A tryptophan, set between a glycine and a proline in a loop, is the landmark of this site on a PilZ domain-containing protein from Sphingomonas. The binder is an antibody Fv. Every structure and binding outcome here comes from a predictive model, not from measurement.

Target sequence: MSVRFQEPRLATELPAAMILDEGAPIEAALVNFSRHGFRLHVEGRYQAGETFRLEVAGWPRLVGRVIWSDKGRIGCLFDEPPSGKVFTAMCASATGFDRAAF

Starting design: VH: EVQLVESGGVLVKPGGSLKLSCAASGFFLYMWAMSWVRQTPEKRLEWVATINRDGSTTYYTDDVKGRFTVSRDNARNNLFLQMSHLRSEDTGIYYCSRLMFNNAFDFWGRGTTLTVSS VL: DIQMTQSPTSLSVSVGETVTITCRISENTGNDVAWYQQKEGKSPQLLVYADDELADGVPSRFSGSGSGTQYSLKINSLQSEDFGNYYCQHHHNGVITFGGGTKVEIK

Co-folded model of the target and the binder:
């Protein structure tokens, strides 16, 4: 039986950055997300429970927690899930709107 | 950590020209729309210009249209503001700032001071 | 053109007091408001976006509220590090506008 959350995920191929405590951004790709979780493609190995800051264009800076890591992919939860209002804006941003300025 | 470091602010006579630079580090500039915001000697904040992620679209406050040009070099993580026909009311601290959705500015640089005076 | 009126222009307060700063927009645009703090000698920092969402790392003693034409920033139990200038910000029709600022200083 899977313990994965069951909410719908928005598939995307957005540029992302993973920022660890050292502060150097690591280039990543956001593959999908929901209000509670997301998946990244990123090189390296990460342990379950590790936290990091996630940056995606136009998004507020969010904290992710690694749930699993496998061969250049990680499955993550948001440490504090975005509000419904913020999640709606994240989805709008992900569908190709470049609305950061206007 | 995100850092935005502006440079190039100096004393310039009215009618003069100047190019400001903003060096970005701690994030990938190409992912973000960016703006210039200035602060007057009276401490008022005034939006100046905005440029989208790839530089294809620019926006300006009315006061600076035709005089200022915002540009970016994503390969070098730099943002620029070319200014001409400077006026005394252009005096202030110039910040580069990073835009998030809803046009809030989530990070601001340290600022560079421009003085336009005889 | 959108006019933003921020009040009060200044406050003289003691540590531990509760402060409310108000921003009024000349018409209801349907867009939201952001708030910034600028400590003496420093750059502005985002406190609140989208009317009431706290920016990353902002203490919970700060809160934003409002809708339509009137918005507020509240500082509960003001701390010594909270003195400085505060600005509201709004966007409409490709124009970004800031309020005139509120100086919060030690009584």
């Amino acid at each position: 039986m899977s313990v994965r959350f069951q909410e719908p995920r928005l598939a995307t191929e957005l540029p992302a950055a993973m920022i660890l405590d050292e502060g150097a951004p690591i280039e990543a790709a956001l593959v999908n997300f929901s209000r509670h979780g997301f998946r990244l493609h990123v090189e390296g190995r990460y342990q379950a429970g590790e936290t990091f800051r996630l940056e995606v264009a136009g998004w507020p800076r969010l904290v992710g927690r690694v749930i699993w890591s496998d061969k250049g992919r990680i499955g993550c939860l948001f440490d504090e899930p975005p509000s419904g209002k913020v999640f709606t804006a994240m989805c709008a941003s992900a569908t190709g709107f470049d609305r950061a300025a206007f | 950590e995100v850092q935005l470091v502006e440079s190039g602010g100096v004393l310039v006579k009215p009618g003069g020209s100047l190019k400001l630079s903003c060096a970005a580090s701690g994030f990938f500039l190409y992912m973000w729309a960016m703006s210039w915001v200035r602060q007057t000697p009276e401490k008022r904040l005034e939006w100046v210009a905005t440029i989208n992620r790839d530089g294809s679209t620019t926006y300006y406050t009315d006061d600076v249209k035709g005089r200022f040009t915002v540009s970016r070099d994503n390969a070098r993580n730099n943002l620029f503001l070319q200014m001409s026909h400077l006026r005394s009311e252009d005096t202030g601290i110039y910040y580069c700032s990073r835009l998030m959705f809803n046009n809030a500015f989530d990070f601001w640089g340290r600022g560079t001071t421009l003085t336009v005076s005889s | 053109d959108i006019q933003m009126t921020q009040s009060p222009t200044s406050l003289s307060v003691s540590v531990g007091e509760t402060v409310t700063i108000t921003c009024r927009i000349s018409e209801n645009t349907g867009n939201d408001v952001a708030w910034y703090q600028q400590k003496e000698g420093k750059s502005p920092q985002l406190l609140v976006y989208a009317d009431d969402e706290l920016a990353d790392g902002v203490p919970s003693r700060f809160s934003g509220s409002g809708s339509g034409t009137q918005y507020s920033l509240k500082i509960n139990s003001l701390q010594s590090e909270d003195f400085g200038n505060y600005y509201c910000q709004h966007h409409h029709n490709g124009v970004i506008t800031f309020g005139g600022g509120t100086k919060v200083e030690i009584k």

Numbering is sequential along each chain. Antibody residues are marked heavy or light, and unmarked residues belong to the target. Each step is built on the best design so far and compared with it.

## Step 1: Heavy 100 and 101

Heavy M100→Y and heavy F101→L, neighbours in CDR-H3, make predicted binding much weaker. The methionine rests on P60, and the tyrosine extends to G58 and W59. The leucine keeps the phenylalanine's backbone hydrogen bond to G58 but no longer reaches V86. Nearby contacts with V56 and R61 also disappear. Extra bulk beside a smaller anchor may unsettle the loop, though neither change is tested alone. Both are discarded.

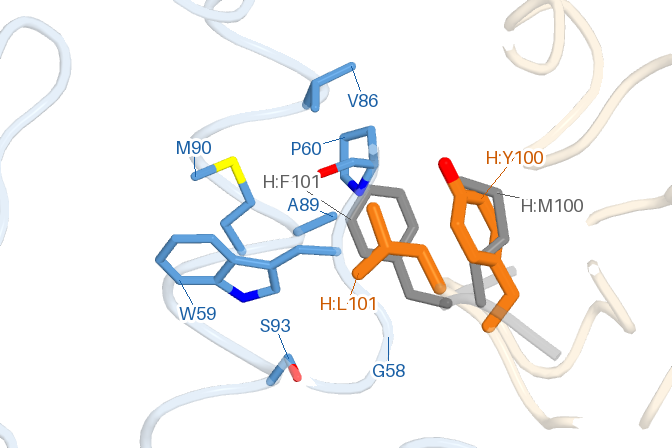
Heavy M100→Y and heavy F101→L beside G58, W59, P60 and V86, with old side chains gray, new ones orange and target residues blue. Dashes in these pictures mark polar contacts in a single prediction; some don't hold up in repeat predictions, and the text doesn't count them.

## Step 2: Heavy 28

With heavy F28→S in CDR-H1, the design is expected to be a weaker binder. The phenyl ring lies across A17, P25, I26 and E27, whereas serine makes no lasting contact. Heavy Y30 also loses its hydrogen bond to E27. A small polar group seems unable to cover this largely nonpolar patch, and phenylalanine stays.

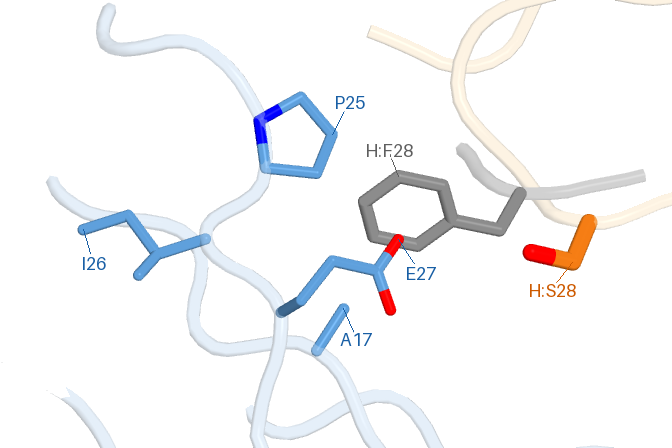
Heavy F28→S with A17, P25, I26 and E27.

## Step 3: Heavy 103

Heavy N103→P in CDR-H3 leaves predicted binding about the same. Asparagine hydrogen-bonds to the backbone of A101, and proline leans against that residue instead. The bond appears dispensable, but the change is not adopted.

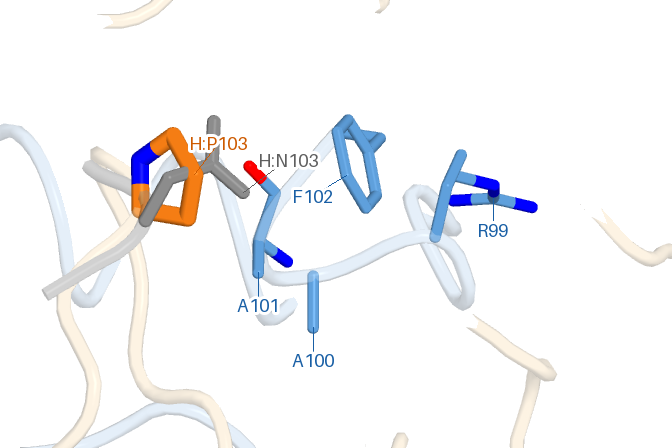
Heavy N103→P beside the stretch from R99 to F102.

## Step 4: Heavy 28

Heavy F28→I is expected to hurt. Isoleucine still meets A17, P25 and E27, but misses I26. Hydrophobicity alone is apparently insufficient, and the ring's reach probably matters. Phenylalanine is retained.

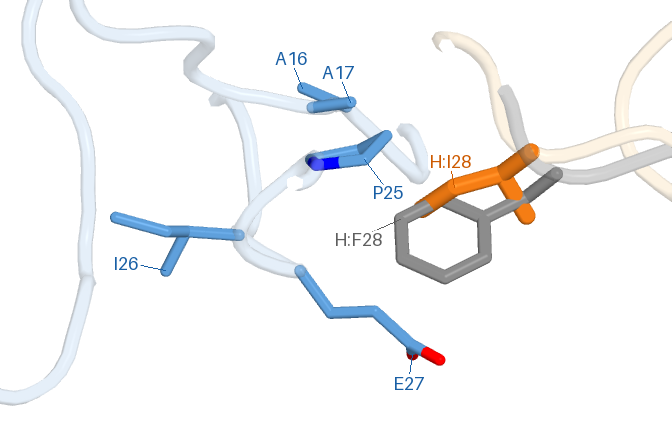
Heavy F28→I with A17, P25, I26 and E27.

## Step 5: Heavy 50

Predicted binding is essentially unchanged by heavy T50→V in CDR-H2. These similarly shaped side chains both touch F102, the target's last residue, so the hydroxyl seems to add little. Threonine stays.

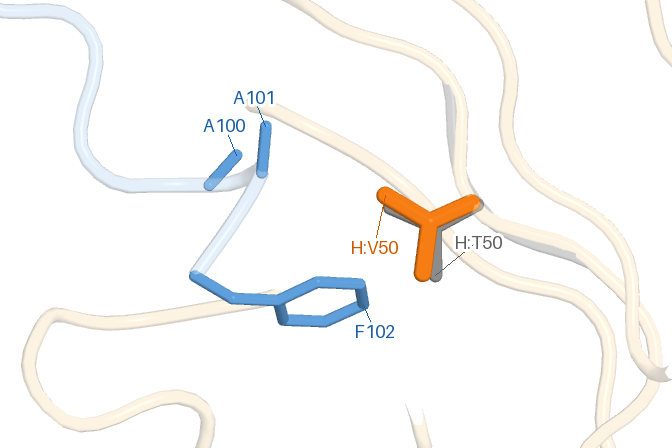
Heavy T50→V near A100, A101 and F102.

## Step 6: Heavy 26 and 99, light 49

Heavy G26→R in CDR-H1, heavy L99→Y in CDR-H3 and light Y49→V in the framework together weaken predicted binding. The heavy positions, previously marginal, gain hydrogen bonds: arginine to the backbone of E22, tyrosine to that of A101. However, valine gives up the packing of light Y49 on P60 and V86, and heavy D54 approaches the like-charged D98. These costs may outweigh the new bonds. The set is dropped.

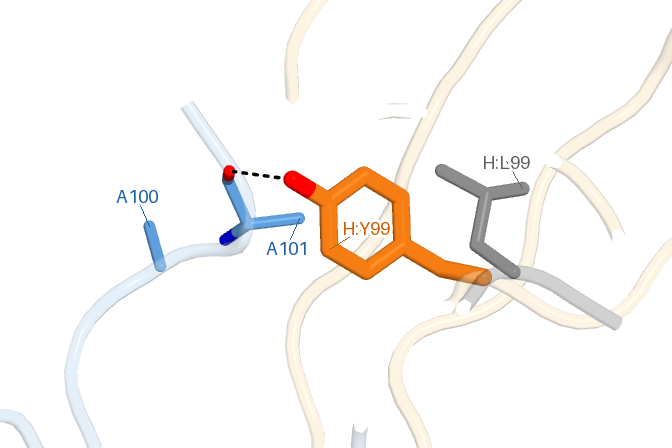
Heavy L99→Y with A100 and A101.

## Step 7: Heavy 26 and 30, light 49

Combining heavy G26→A and heavy Y30→R in CDR-H1 with light Y49→T gives a much weaker predicted binder. The complex cannot be placed reliably, so its new contacts are unknown. The replaced tyrosines serve separate patches, heavy Y30 bonding to E27 and light Y49 covering P60 and V86. No single change can be blamed, and none is kept.

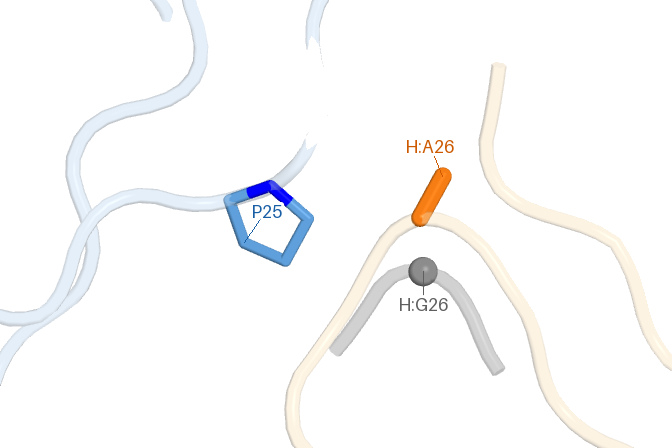
Heavy G26→A near P25.

## Step 8: Light 49

Light Y49→E, on its own, is expected to hurt. Glutamate only grazes P60 and leaves V86 altogether. A carboxylate is a poor partner for these nonpolar residues, and the result suggests that losing the ring also contributes in steps 6 and 7. Tyrosine remains.

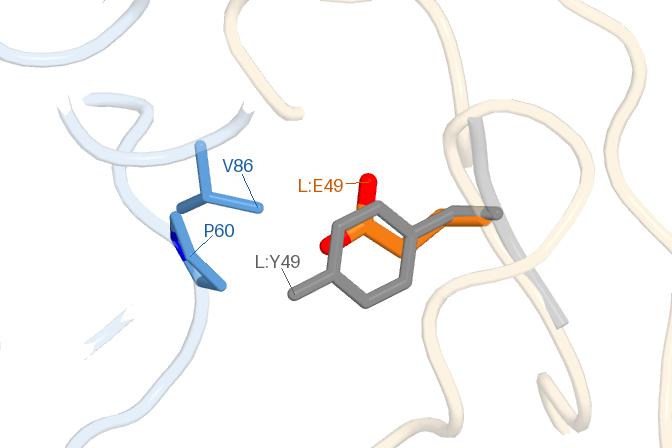
Light Y49→E with P60 and V86.

## Step 9: Heavy 31

Heavy M31→I in CDR-H1 is expected to make little difference. Isoleucine holds on to P15 and A16 and trades V56 for A57. This nonpolar patch seems to accept either shape, and methionine is left in place.

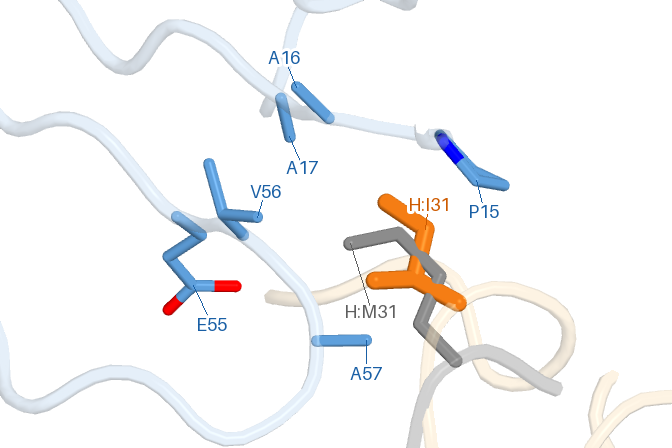
Heavy M31→I among P15, A16, V56 and A57.

## Step 10: Heavy 27 and 103

With heavy F27→Y in CDR-H1 and heavy N103→K, predicted binding holds level. Either ring merely brushes P25 and E55, while lysine forfeits the hydrogen bond to A101, again suggesting that it is optional. Heavy W32 loses packing as other residues gain some, perhaps in compensation. Neither change is adopted.

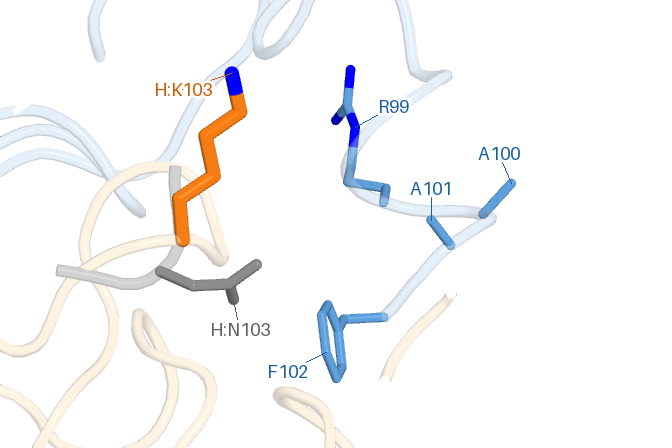
Heavy N103→K beside the stretch from R99 to F102.

## Step 11: Heavy 100 and light 49

Predicted binding is far weaker with heavy M100→N and light Y49→P. Both original residues lie against P60, and no dependable arrangement of the complex emerges without them. Stripping that nonpolar cover may be responsible, or proline may distort the framework. The pair is discarded.

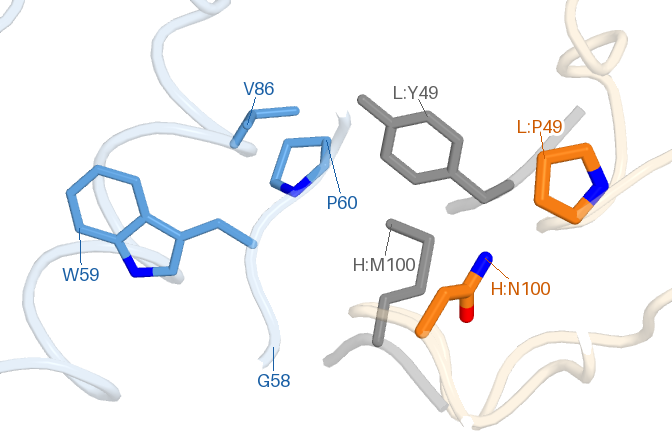
Heavy M100→N and light Y49→P with G58, W59, P60 and V86.

## Step 12: Heavy 100 and light 94

Heavy M100→V with light G94→Y, in CDR-L3, is expected to give a stronger binder. Valine meets W59 as well as P60, and tyrosine settles against F102, which glycine hardly reaches. Heavy W32 shifts onto W59, and heavy F101 gains M90. A compact branched group may suit the loop while the added ring engages the target's tail, but their contributions cannot be separated. Both are carried forward.

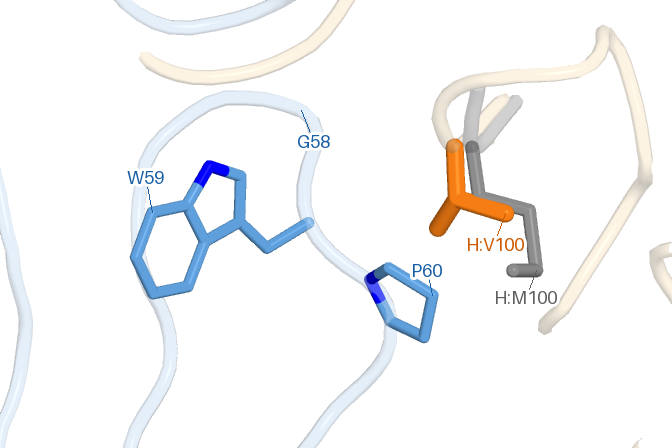
Heavy M100→V with G58, W59 and P60.

## Step 13: Heavy 52

Heavy N52→S in CDR-H2 has no clear effect on predicted binding. Neither small polar residue stays in contact with the target, which fits that indifference. Asparagine is retained.

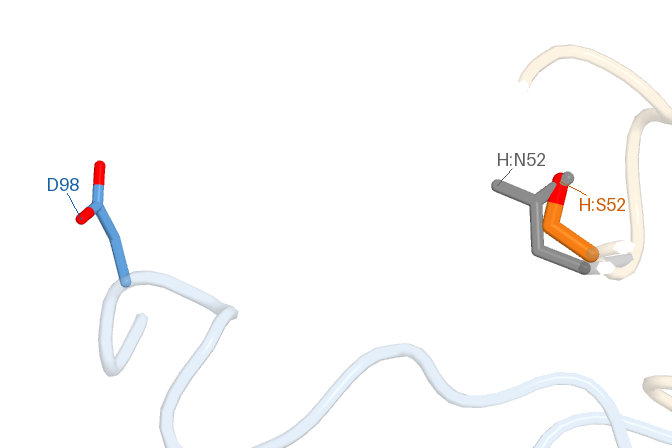
Heavy N52→S near D98.

## Step 14: Heavy 28

In the updated design, heavy F28→I makes predicted binding weaker. Isoleucine touches P25 and E27 but misses both A17 and I26, and heavy Y30 comes away from P15. As in step 4, the broader ring appears to fit better, and it stays.

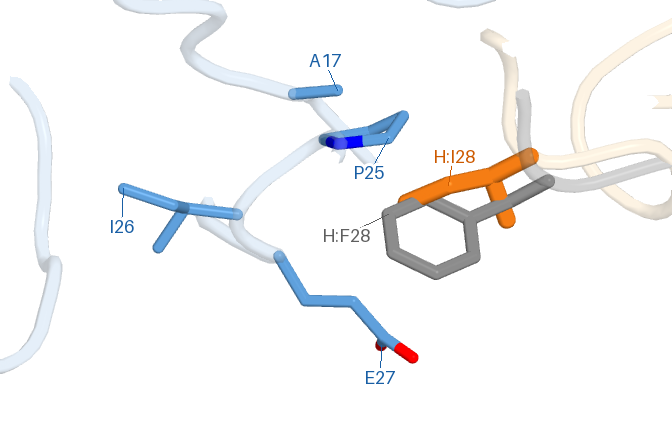
Heavy F28→I with A17, P25, I26 and E27.

## Step 15: Heavy 31 and 50

Heavy M31→L and heavy T50→L are together expected to hurt. At heavy 31, leucine keeps P15, A16 and A57 but loses E55 and V56. At heavy 50, it still meets F102. Hydrogen bonds form to the tail's backbone, while heavy W32 leaves W59 and heavy W47 leaves F102. Since isoleucine at heavy 31 loses V56 without a predicted penalty, the wider rearrangement may matter more. Neither change is kept.

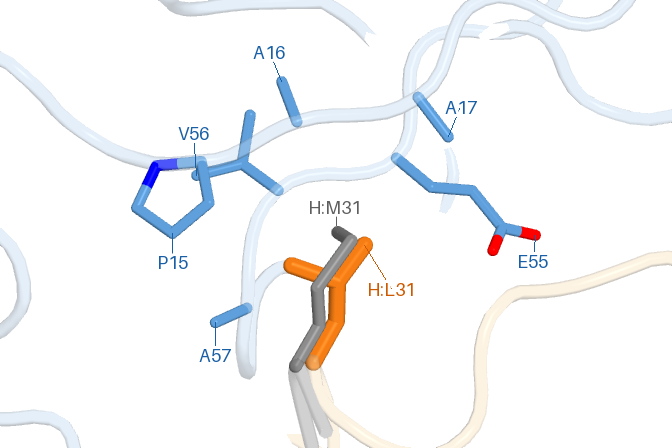
Heavy M31→L among P15, A16, E55, V56 and A57.

## Step 16: Heavy 33

Heavy A33→D in CDR-H1 is expected to help. Alanine just skims A101, and aspartate has no stable partner on the target. Heavy W47, heavy T50 and heavy Y59 all release F102, while light Y94 gains A100. The charge may nudge the tail toward the light chain, though the contacts do not establish why predicted binding improves. The aspartate is carried forward.

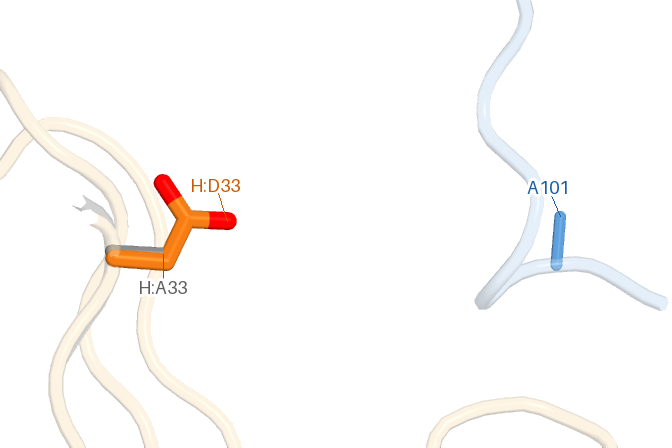
Heavy A33→D near A101.

## Step 17: Heavy 57, 59 and 104

Heavy T57→K and heavy Y59→H in CDR-H2, with heavy A104→S in CDR-H3, make predicted binding stronger. None of these positions holds the target before or after, although heavy F101 gains contact with R99. The effect is presumably indirect and cannot be assigned to one change. All are kept.

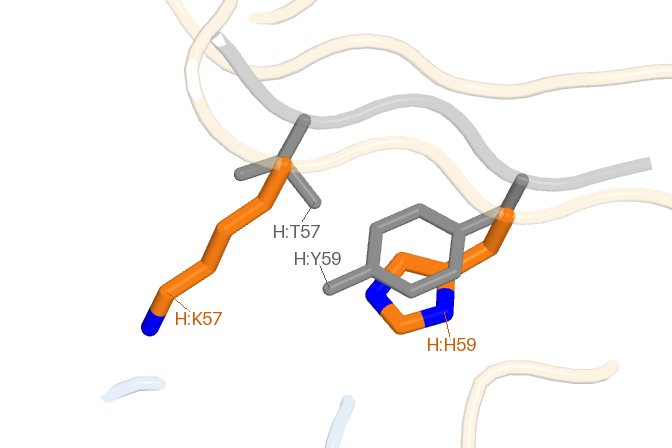
Heavy T57→K and heavy Y59→H, with no target residue near enough to be drawn.

## Step 18: Light 50

Light A50→D in CDR-L2 leaves predicted binding much as it is. The backbone hydrogen bond to K85 persists and a salt bridge to R99 forms, while light Y94 loses its packing on D98. Light D32 already pairs with R99, so another acid may add little. Alanine stays.

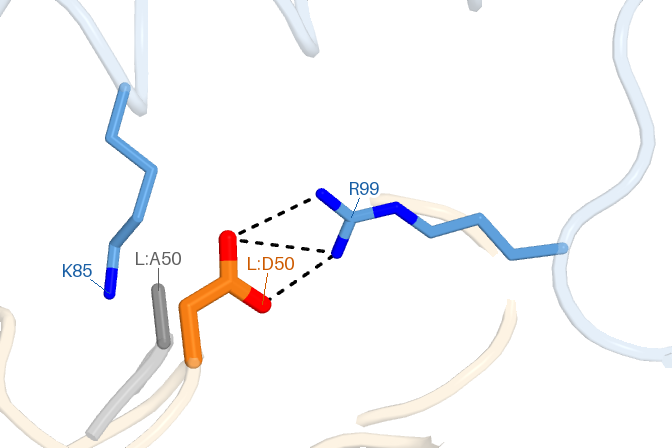
Light A50→D with K85 and R99.

## The resulting design

The best design overall is that of step 17, carrying heavy A33→D, heavy T57→K, heavy Y59→H, heavy M100→V, heavy A104→S and light G94→Y. It is expected to be a much stronger binder than the starting design, and its interface is modelled with confidence.

Final design: VH: EVQLVESGGVLVKPGGSLKLSCAASGFFLYMWDMSWVRQTPEKRLEWVATINRDGSKTHYTDDVKGRFTVSRDNARNNLFLQMSHLRSEDTGIYYCSRLVFNNSFDFWGRGTTLTVSS VL: DIQMTQSPTSLSVSVGETVTITCRISENTGNDVAWYQQKEGKSPQLLVYADDELADGVPSRFSGSGSGTQYSLKINSLQSEDFGNYYCQHHHNYVITFGGGTKVEIK

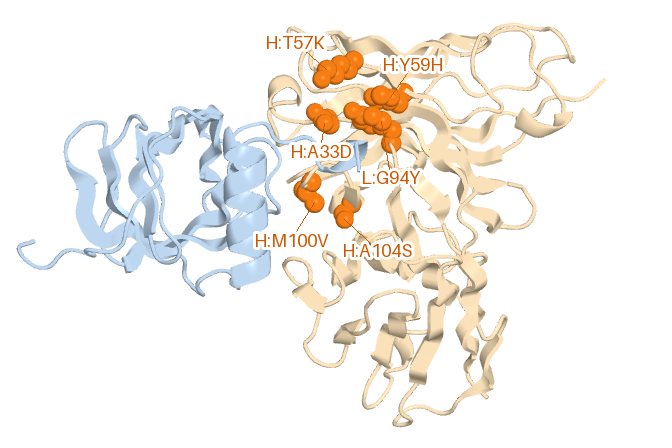
The whole final complex, with the target pale blue, the binder pale orange and side chains that differ from the start as orange spheres.

## What the target asks of a binder

The predictions favor nonpolar cover around W59 and P60. Heavy F101 reaches from this loop to V86, A89 and M90 while its backbone bonds to G58, supported by heavy W32, a compact heavy V100 and the ring of light Y49. Heavy F28 provides a broad aromatic face for the P25 patch, and heavy 31 accepts methionine or isoleucine.

In the final model, the tail from D98 to F102 is held mainly by CDR-L3, through light Y94 and hydrogen bonds to the target's backbone. Acidic residues on the light chain meet R53, K85 and R99, and heavy R98 meets E55, although these pairings are not tested directly. Aspartate is favored at heavy 33 despite lacking a direct contact.

The predictions argue against giving up the rings at heavy 28 and light 49, and against pairing a bulky heavy 100 with a smaller heavy 101. They give no reason to trade that packing for extra hydrogen bonds or salt bridges at the edges.